# A minibinder series against a TnsA endonuclease N-terminal domain-containing protein

Target, an Achromobacter TnsA endonuclease N-terminal domain-containing protein: MTFLPGRRVVSRSPHRRVGYVSCPWFQQEQIAYESLLELGFVRIALLCPGVQKIQAQPFKLPLGDGLHYTPDFLLTINDSLRLVVEVKPREHVPKHQSKLDVAADVLRRHGYEFLLCTDESIVVGGRHDKAAKLLRHGQSMTCPEHCARIASVVRGLKFPQTLERLSKLTGLEPHQVCGAIARRALTLDANLGLEKIYSPAHLKDKDDDGYSPYTAWLGAHD

Starting minibinder, 63 residues: MKFIVDVPSVASDKPGLDLYLPFYVDPEKLGLTVEEVFNKLGDWVKENYGDDVHFEIYDEDEE

Computed backbone of the complex, before any changes:
């Protein structure tokens, strides 16, 4: 029999934040997060070409010897690829490395891939901030019409394109083109820079094992 | 408990005009789990700002 402490209002840890992200143009389900670093990852992943679903804490994986691992996220890519992502501050990685290596090994035997993302890829270079700003542009009563216009105009275009050129071709202002990026009618390279803008199929067809373009994009750092 | 609903402005085509909406809720007093409160606040956002809105909901400590 397990006793729980009596009810009380308890402050959460100063460094922990629990919340949900809703992004209805991406998926119906809300995405839970348990730290600001995880929030940063979710924002970046919402913009990764080919990613179609993000599930927080998707399952509990047995590792053998009574040990278990619950991944932070599972990403579904191109209807078929299953990428497990662990999010952890870089300073905390060494003490967890052997468990994460075992978990990656088990996952790969079952057809998943594994990626560890740290503040090096999420925070350094400002990727999390760029992602947050882009996602805010997706918010507009007319944004579905903007995406439809972009889809119509970009059929047959070669990529990459500049923001200025797309603005001219579509008749949309630069911030409306950014809204279309947030809504995945257009995509970006991993640095989330606007210098080169790509089609939704940007990472498709690059590759040897199918996962490499996506793990490189998500785990990119400067 | 204090819950924050953070919605980028739904009245503007430009980002940077955020709505920071605090809700003071005691889930136990309402017979709800914290997750149920999050879901009800999400429903509230959809009712008031529409189904096509990107937002966050999180709990925030109070002093």

The site centres on an exposed stretch of target backbone, Val18 to Ser22, which pairs with the binder's third strand. Beside it, target Trp25, Leu135 and Arg183 meet the binder loop leading into that strand. Binder Pro8 and Asp18 reach a target helix at Arg136, and Phe38, on the binder's helix, rests against target Gly19 and Tyr20.

Every structure and binding effect described here is computed, not measured. Each trial mutates the template, meaning the best binder so far.

## The third strand and its tail

Trial 1 combines Phe55His and Glu56Val. With this pair, the binder may well bind the target more avidly, according to the prediction. Binder position 55 keeps its backbone hydrogen bond and packing with target Ser22. At position 56, glutamate forms salt bridges with target Arg17 and Arg43 and touches Val21. Valine gives up the bridges and nestles among target Val21, Tyr33 and Leu39. The pose shifts, and binder Asn39 gains a hydrogen bond to target Gln30.

A small nonpolar side chain plausibly suits this hydrophobic patch better than a charged one, though neither mutation is tested alone here. Both enter the template.

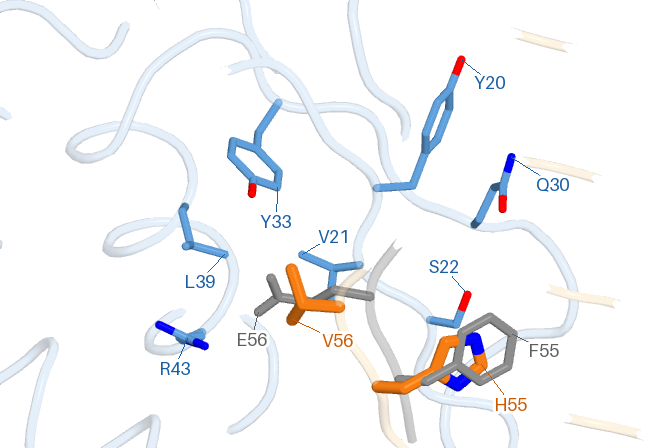
Glu56Val and Phe55His, with old side chains in gray, new ones in orange, and target residues including Val21, Ser22, Tyr33 and Leu39 in blue. In every panel, a dashed line is a polar contact in that particular model; only those that persist from model to model count as bonds in the text.

Trial 2 is Val56Phe. With it, the binder is predicted to hold the target far less firmly. Valine fits against target Val21, Tyr33 and Leu39, whereas the phenylalanine variant cannot be placed reliably. The likely reason is size: a paired strand has little freedom to back away and make room for a ring. Val56 stays.

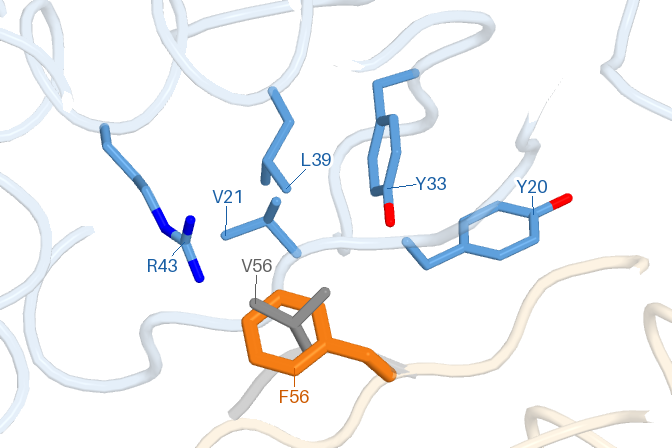
Val56Phe, laid onto the earlier pose, beside target Val21, Tyr33 and Leu39.

In trial 3, Asp61Ala is engineered into the template and is expected to leave binding about the same. The aspartate, in the binder's tail, forms a salt bridge with target Arg12, while alanine makes no lasting contact. An ion pair on a flexible tail may be worth little, since water competes for both charges. The template keeps Asp61.

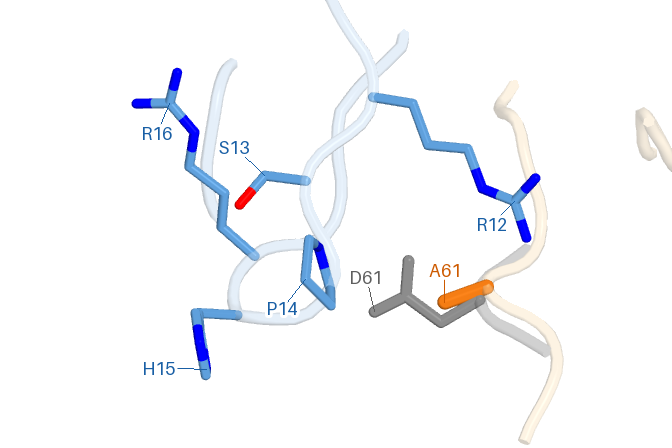
Asp61Ala near the target segment from Arg12 to Arg16.

## The loop before the third strand

Trial 4 makes Asp52Ala, and the model suggests that the binder may well bind far less avidly. Binder Asp52 pairs with Arg183 on a target helix. With alanine there, no dependable complex emerges. This salt bridge appears to anchor the loop, although aspartate may also support the loop's shape. The same substitution is tolerated at position 61, so a charge's value evidently depends on its setting. Asp52 is retained.

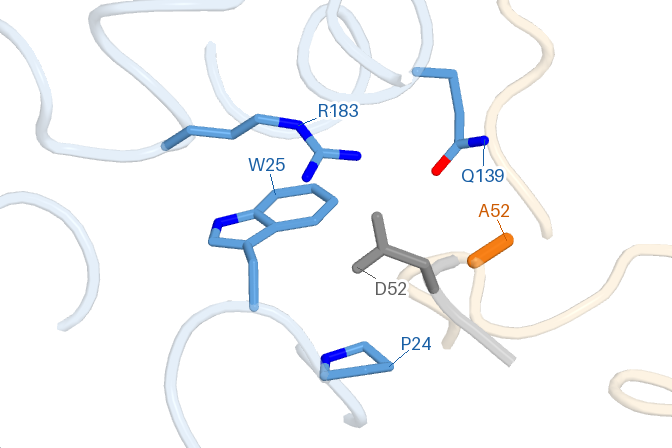
Asp52Ala, laid onto the earlier pose, with target Pro24, Trp25, Gln139 and Arg183.

Trial 5 is Val53Arg, with which the modelled binder holds the target much less firmly. Valine lies against target Gln139, and the arginine variant has no trustworthy pose from which to read contacts. A long, positive side chain may be awkward in a loop facing an arginine-rich surface, but that is an inference. The template is unchanged.

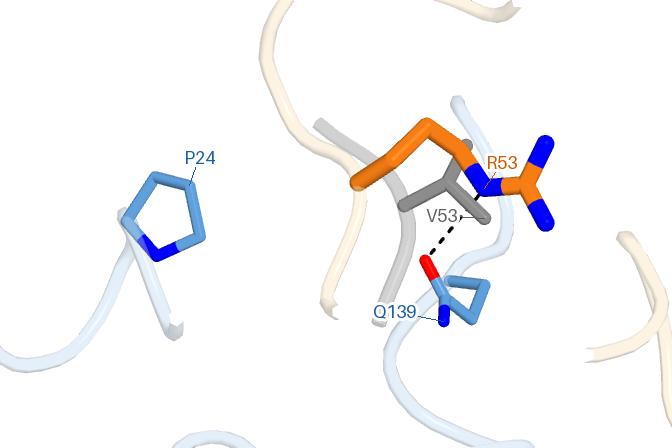
Val53Arg beside target Pro24 and Gln139.

Introduced into the template in trial 6, His54Tyr tightens predicted binding. Histidine hydrogen-bonds to the backbone of target Ser22 and contacts Trp25 and Leu135. Tyrosine gives up that bond, keeps the packing and extends it to target Cys23. It also hydrogen-bonds to target Arg43 and, through its backbone, to Gln139. Elsewhere, binder Pro15 and Pro22 gain contact with target His137 and Arg8, respectively, while binder Val56 loses touch with target Val21.

The longer ring seems to fill this hydrophobic space while offering its hydroxyl to a polar partner. Tyr54 is carried forward.

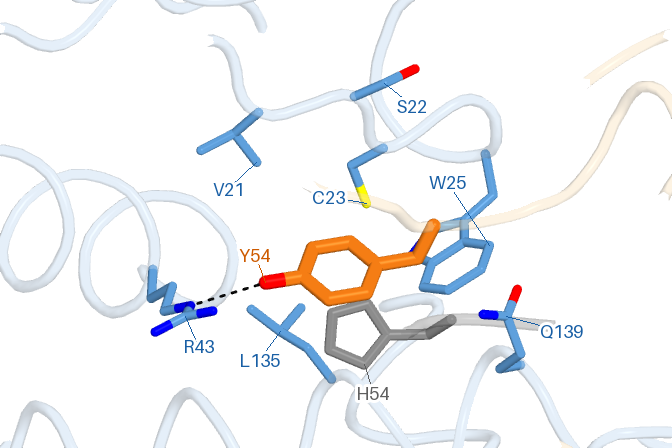
His54Tyr among target Ser22, Cys23, Trp25, Arg43, Leu135 and Gln139.

## Along the strand pairing

Trial 7 makes Asp59Ile, and by the computation the binder may well bind more avidly. In the template, this third-strand aspartate only grazes target His15 and Val18. Isoleucine leans on target Arg12 and forms a backbone hydrogen bond with Val18. As the pose shifts, binder Pro8 meets target Gln139 and binder Val56 gains contact with target Leu39. Binder Pro15 leaves target His137, and binder Pro22 loses its packing and backbone bond with target Gly6.

Beta-branched residues favor strand geometry, so isoleucine may steady this end of the pairing while covering the nonpolar part of the arginine. Ile59 joins the template.

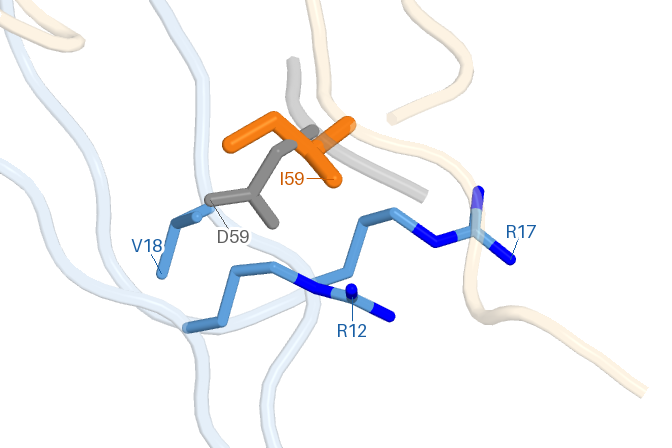
Asp59Ile with target Arg12, Arg17 and Val18.

Trial 8 pairs Asp51Met with Ile57Val. With both, the binder is expected to hold the target far less firmly. In the template, loop residue Asp51 merely brushes target Pro24, and binder Ile57 shares a backbone hydrogen bond with target Tyr20. The variant finds no convincing placement. The contacts do not explain this, since valine could make the same backbone bond, and either mutation could be responsible. Neither is kept.

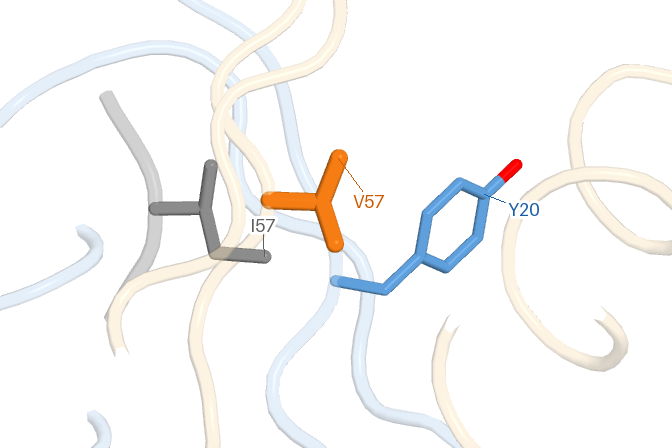
Ile57Val next to target Tyr20.

## Around the target helix

Placed in the template for trial 9, Pro8Gln greatly loosens computed binding. The proline, on the binder's first strand, sits against target Arg136 and Gln139. Glutamine still touches that arginine and adds a hydrogen bond to it, but loses target Gln139. The pose moves, and binder Val56 parts from target Leu39. Proline's compact, rigid ring probably provides a fit that the new hydrogen bond cannot replace. Pro8 stays.

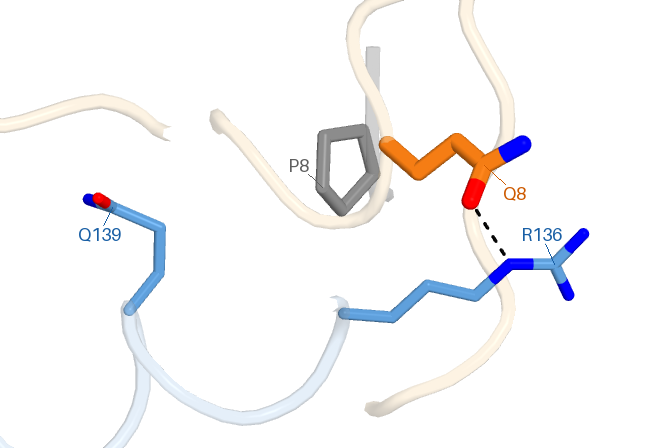
Pro8Gln with target Arg136 and Gln139.

Trial 10 is Tyr54His, with which the binder may well bind less avidly, the model indicates. Histidine keeps contact with target Trp25 and Leu135 and recovers its bond to the Ser22 backbone. Binder His55 also gains a hydrogen bond to that serine. These apparently do not repay the loss of tyrosine's contacts with target Cys23 and Arg43, in agreement with trial 6. The template keeps Tyr54.

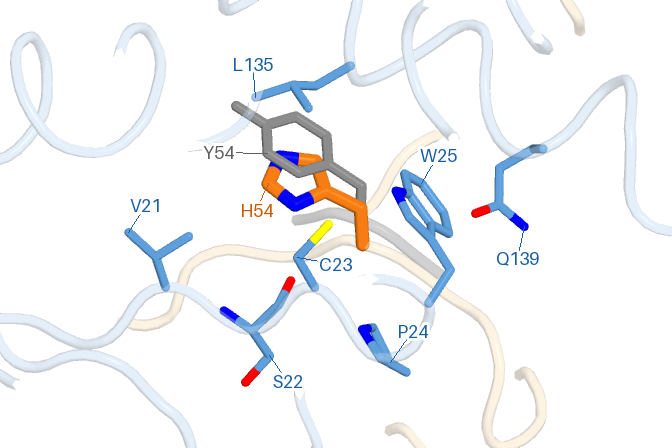
Tyr54His among target Ser22, Cys23, Trp25 and Leu135.

Trial 11 combines Met1Gly and Asp18Glu, and the binder is predicted to hold the target less firmly. Met1, at the start of the binder's first strand, rests on target Arg12, where glycine makes no stable contact. On the second strand, glutamate preserves Asp18's salt bridge to target Arg136 but not its packing. Binder Pro15 regains target His137, while target Gln139 gains a bond to the backbone of binder Tyr54 and loses contact with binder Val53. Lost packing at either mutated position could explain the result. Both mutations are dropped.

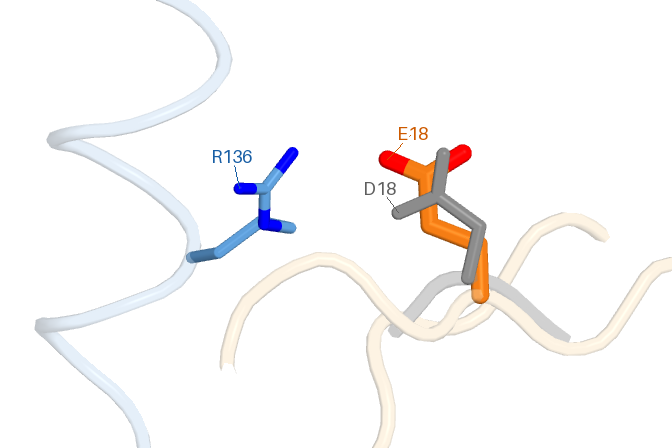
Asp18Glu beside target Arg136.

## The tail and the second strand

Engineered into the template in trial 12, Glu62Arg roughly preserves modelled binding. Neither side chain makes a persistent target contact from this tail position, which probably explains why reversing the charge matters little, even though the pose shifts. Glu62 remains.

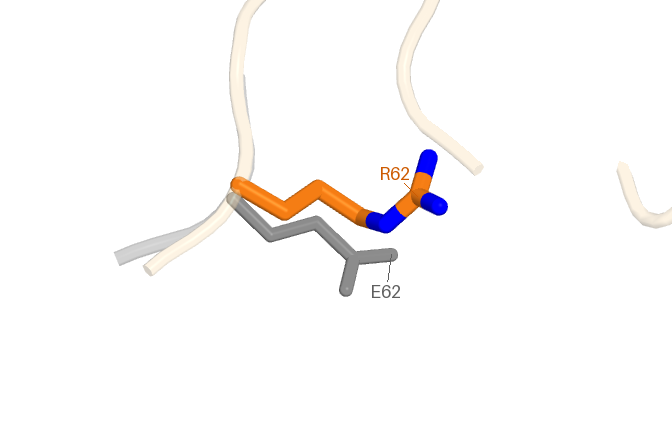
Glu62Arg, with the old binder laid onto the new pose and no target residue near enough to draw.

Trial 13 makes Asp18Leu, and the prediction is that the binder may well bind much as before. Leucine cannot form aspartate's salt bridge with target Arg136 but still lies against that residue. Binder Val56 loses contact with target Leu39. Read alongside trial 11, this hints that packing matters more than charge at binder position 18. The template retains Asp18.

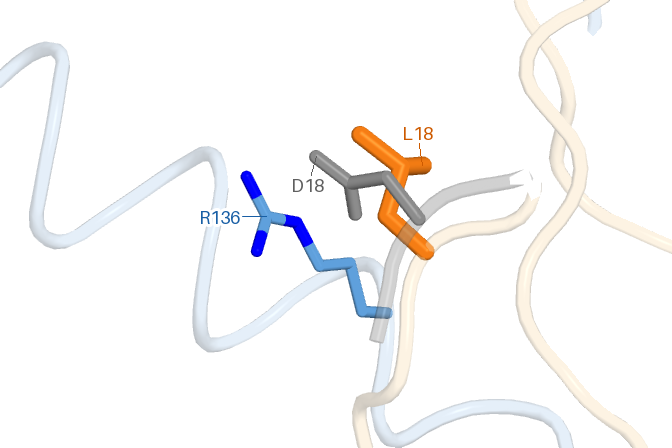
Asp18Leu beside target Arg136.

## The third strand and its neighbors

Trial 14 joins Val7Ile to Ile59Phe. With these, the computed binder holds the target less firmly. Position 7, on the binder's first strand, has no consistent target contact in either form. Phenylalanine at 59 touches target Val18 but loses isoleucine's backbone bond to it, along with the packing on target Arg12. The pose shifts, and binder Val56 leaves target Leu39. The ring may disturb the end of the strand pairing, though an effect of Ile7 within the binder cannot be excluded. Neither mutation is carried forward.

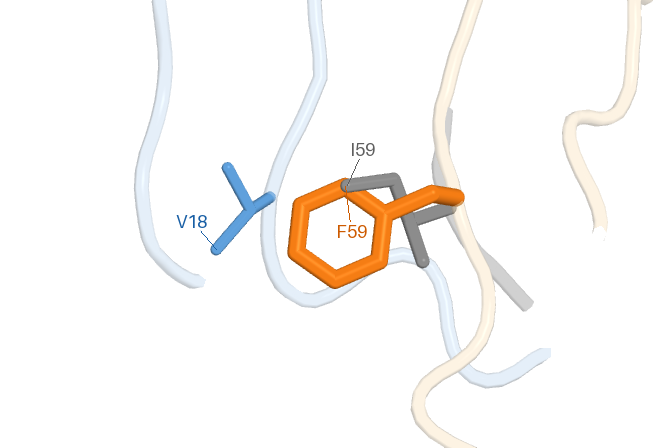
Ile59Phe near target Val18, with the old binder laid onto the new pose.

Built into the template for trial 15, Val53Arg and His55Phe together loosen predicted binding. Arginine keeps valine's contact with target Gln139 and adds a hydrogen bond, while position 55 keeps its backbone bond and packing with target Ser22. In the shifted pose, binder Val10 touches target Gln139 and binder Pro8 no longer does. Binder Asp18 and Val56 lose their packing on target Arg136 and Leu39, respectively.

Unlike in trial 5, arginine is accommodated here, seemingly at the expense of packing elsewhere. Because the template also differs, the milder loss cannot be credited to Phe55. Both mutations are set aside.

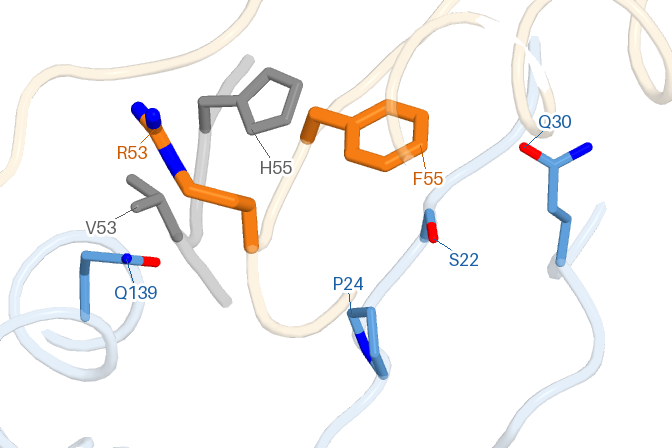
His55Phe and Val53Arg with target Ser22, Pro24, Gln30 and Gln139.

## The whole interface

The best design carries Phe55His, Glu56Val, His54Tyr and Asp59Ile. It has a confidently modelled interface and ranks far above the start in predicted binding.

Its sequence: MKFIVDVPSVASDKPGLDLYLPFYVDPEKLGLTVEEVFNKLGDWVKENYGDDVYHVIYIEDEE

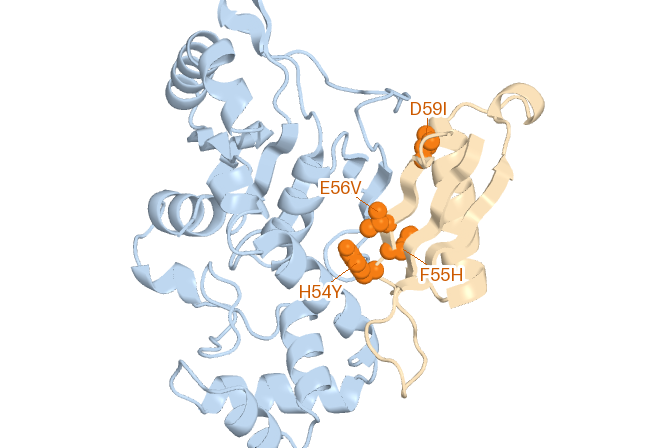
The final complex, with the target in pale blue, the binder in pale orange and side chains that differ from the start as orange spheres.

The predictions favor a binder strand whose positions 55, 57 and 59 pair with the backbone of target Ser22, Tyr20 and Val18. Nonpolar, beta-branched side chains suit it: valine at 56 for target Val21, Tyr33 and Leu39, and isoleucine at 59 against target Arg12. In the preceding binder loop, they favor aspartate at 52 for target Arg183, compact valine at 53, and tyrosine at 54 to reach target Cys23, Trp25, Leu135 and Arg43. Against the target helix, they favor proline at binder position 8 and accept aspartate or leucine at 18.

The changes to avoid, by these predictions, are a bulky ring at 56 and possibly at 59, alanine at 52, arginine at 53 and glutamine at 8. The tail charges at 61 and 62 appear to matter little.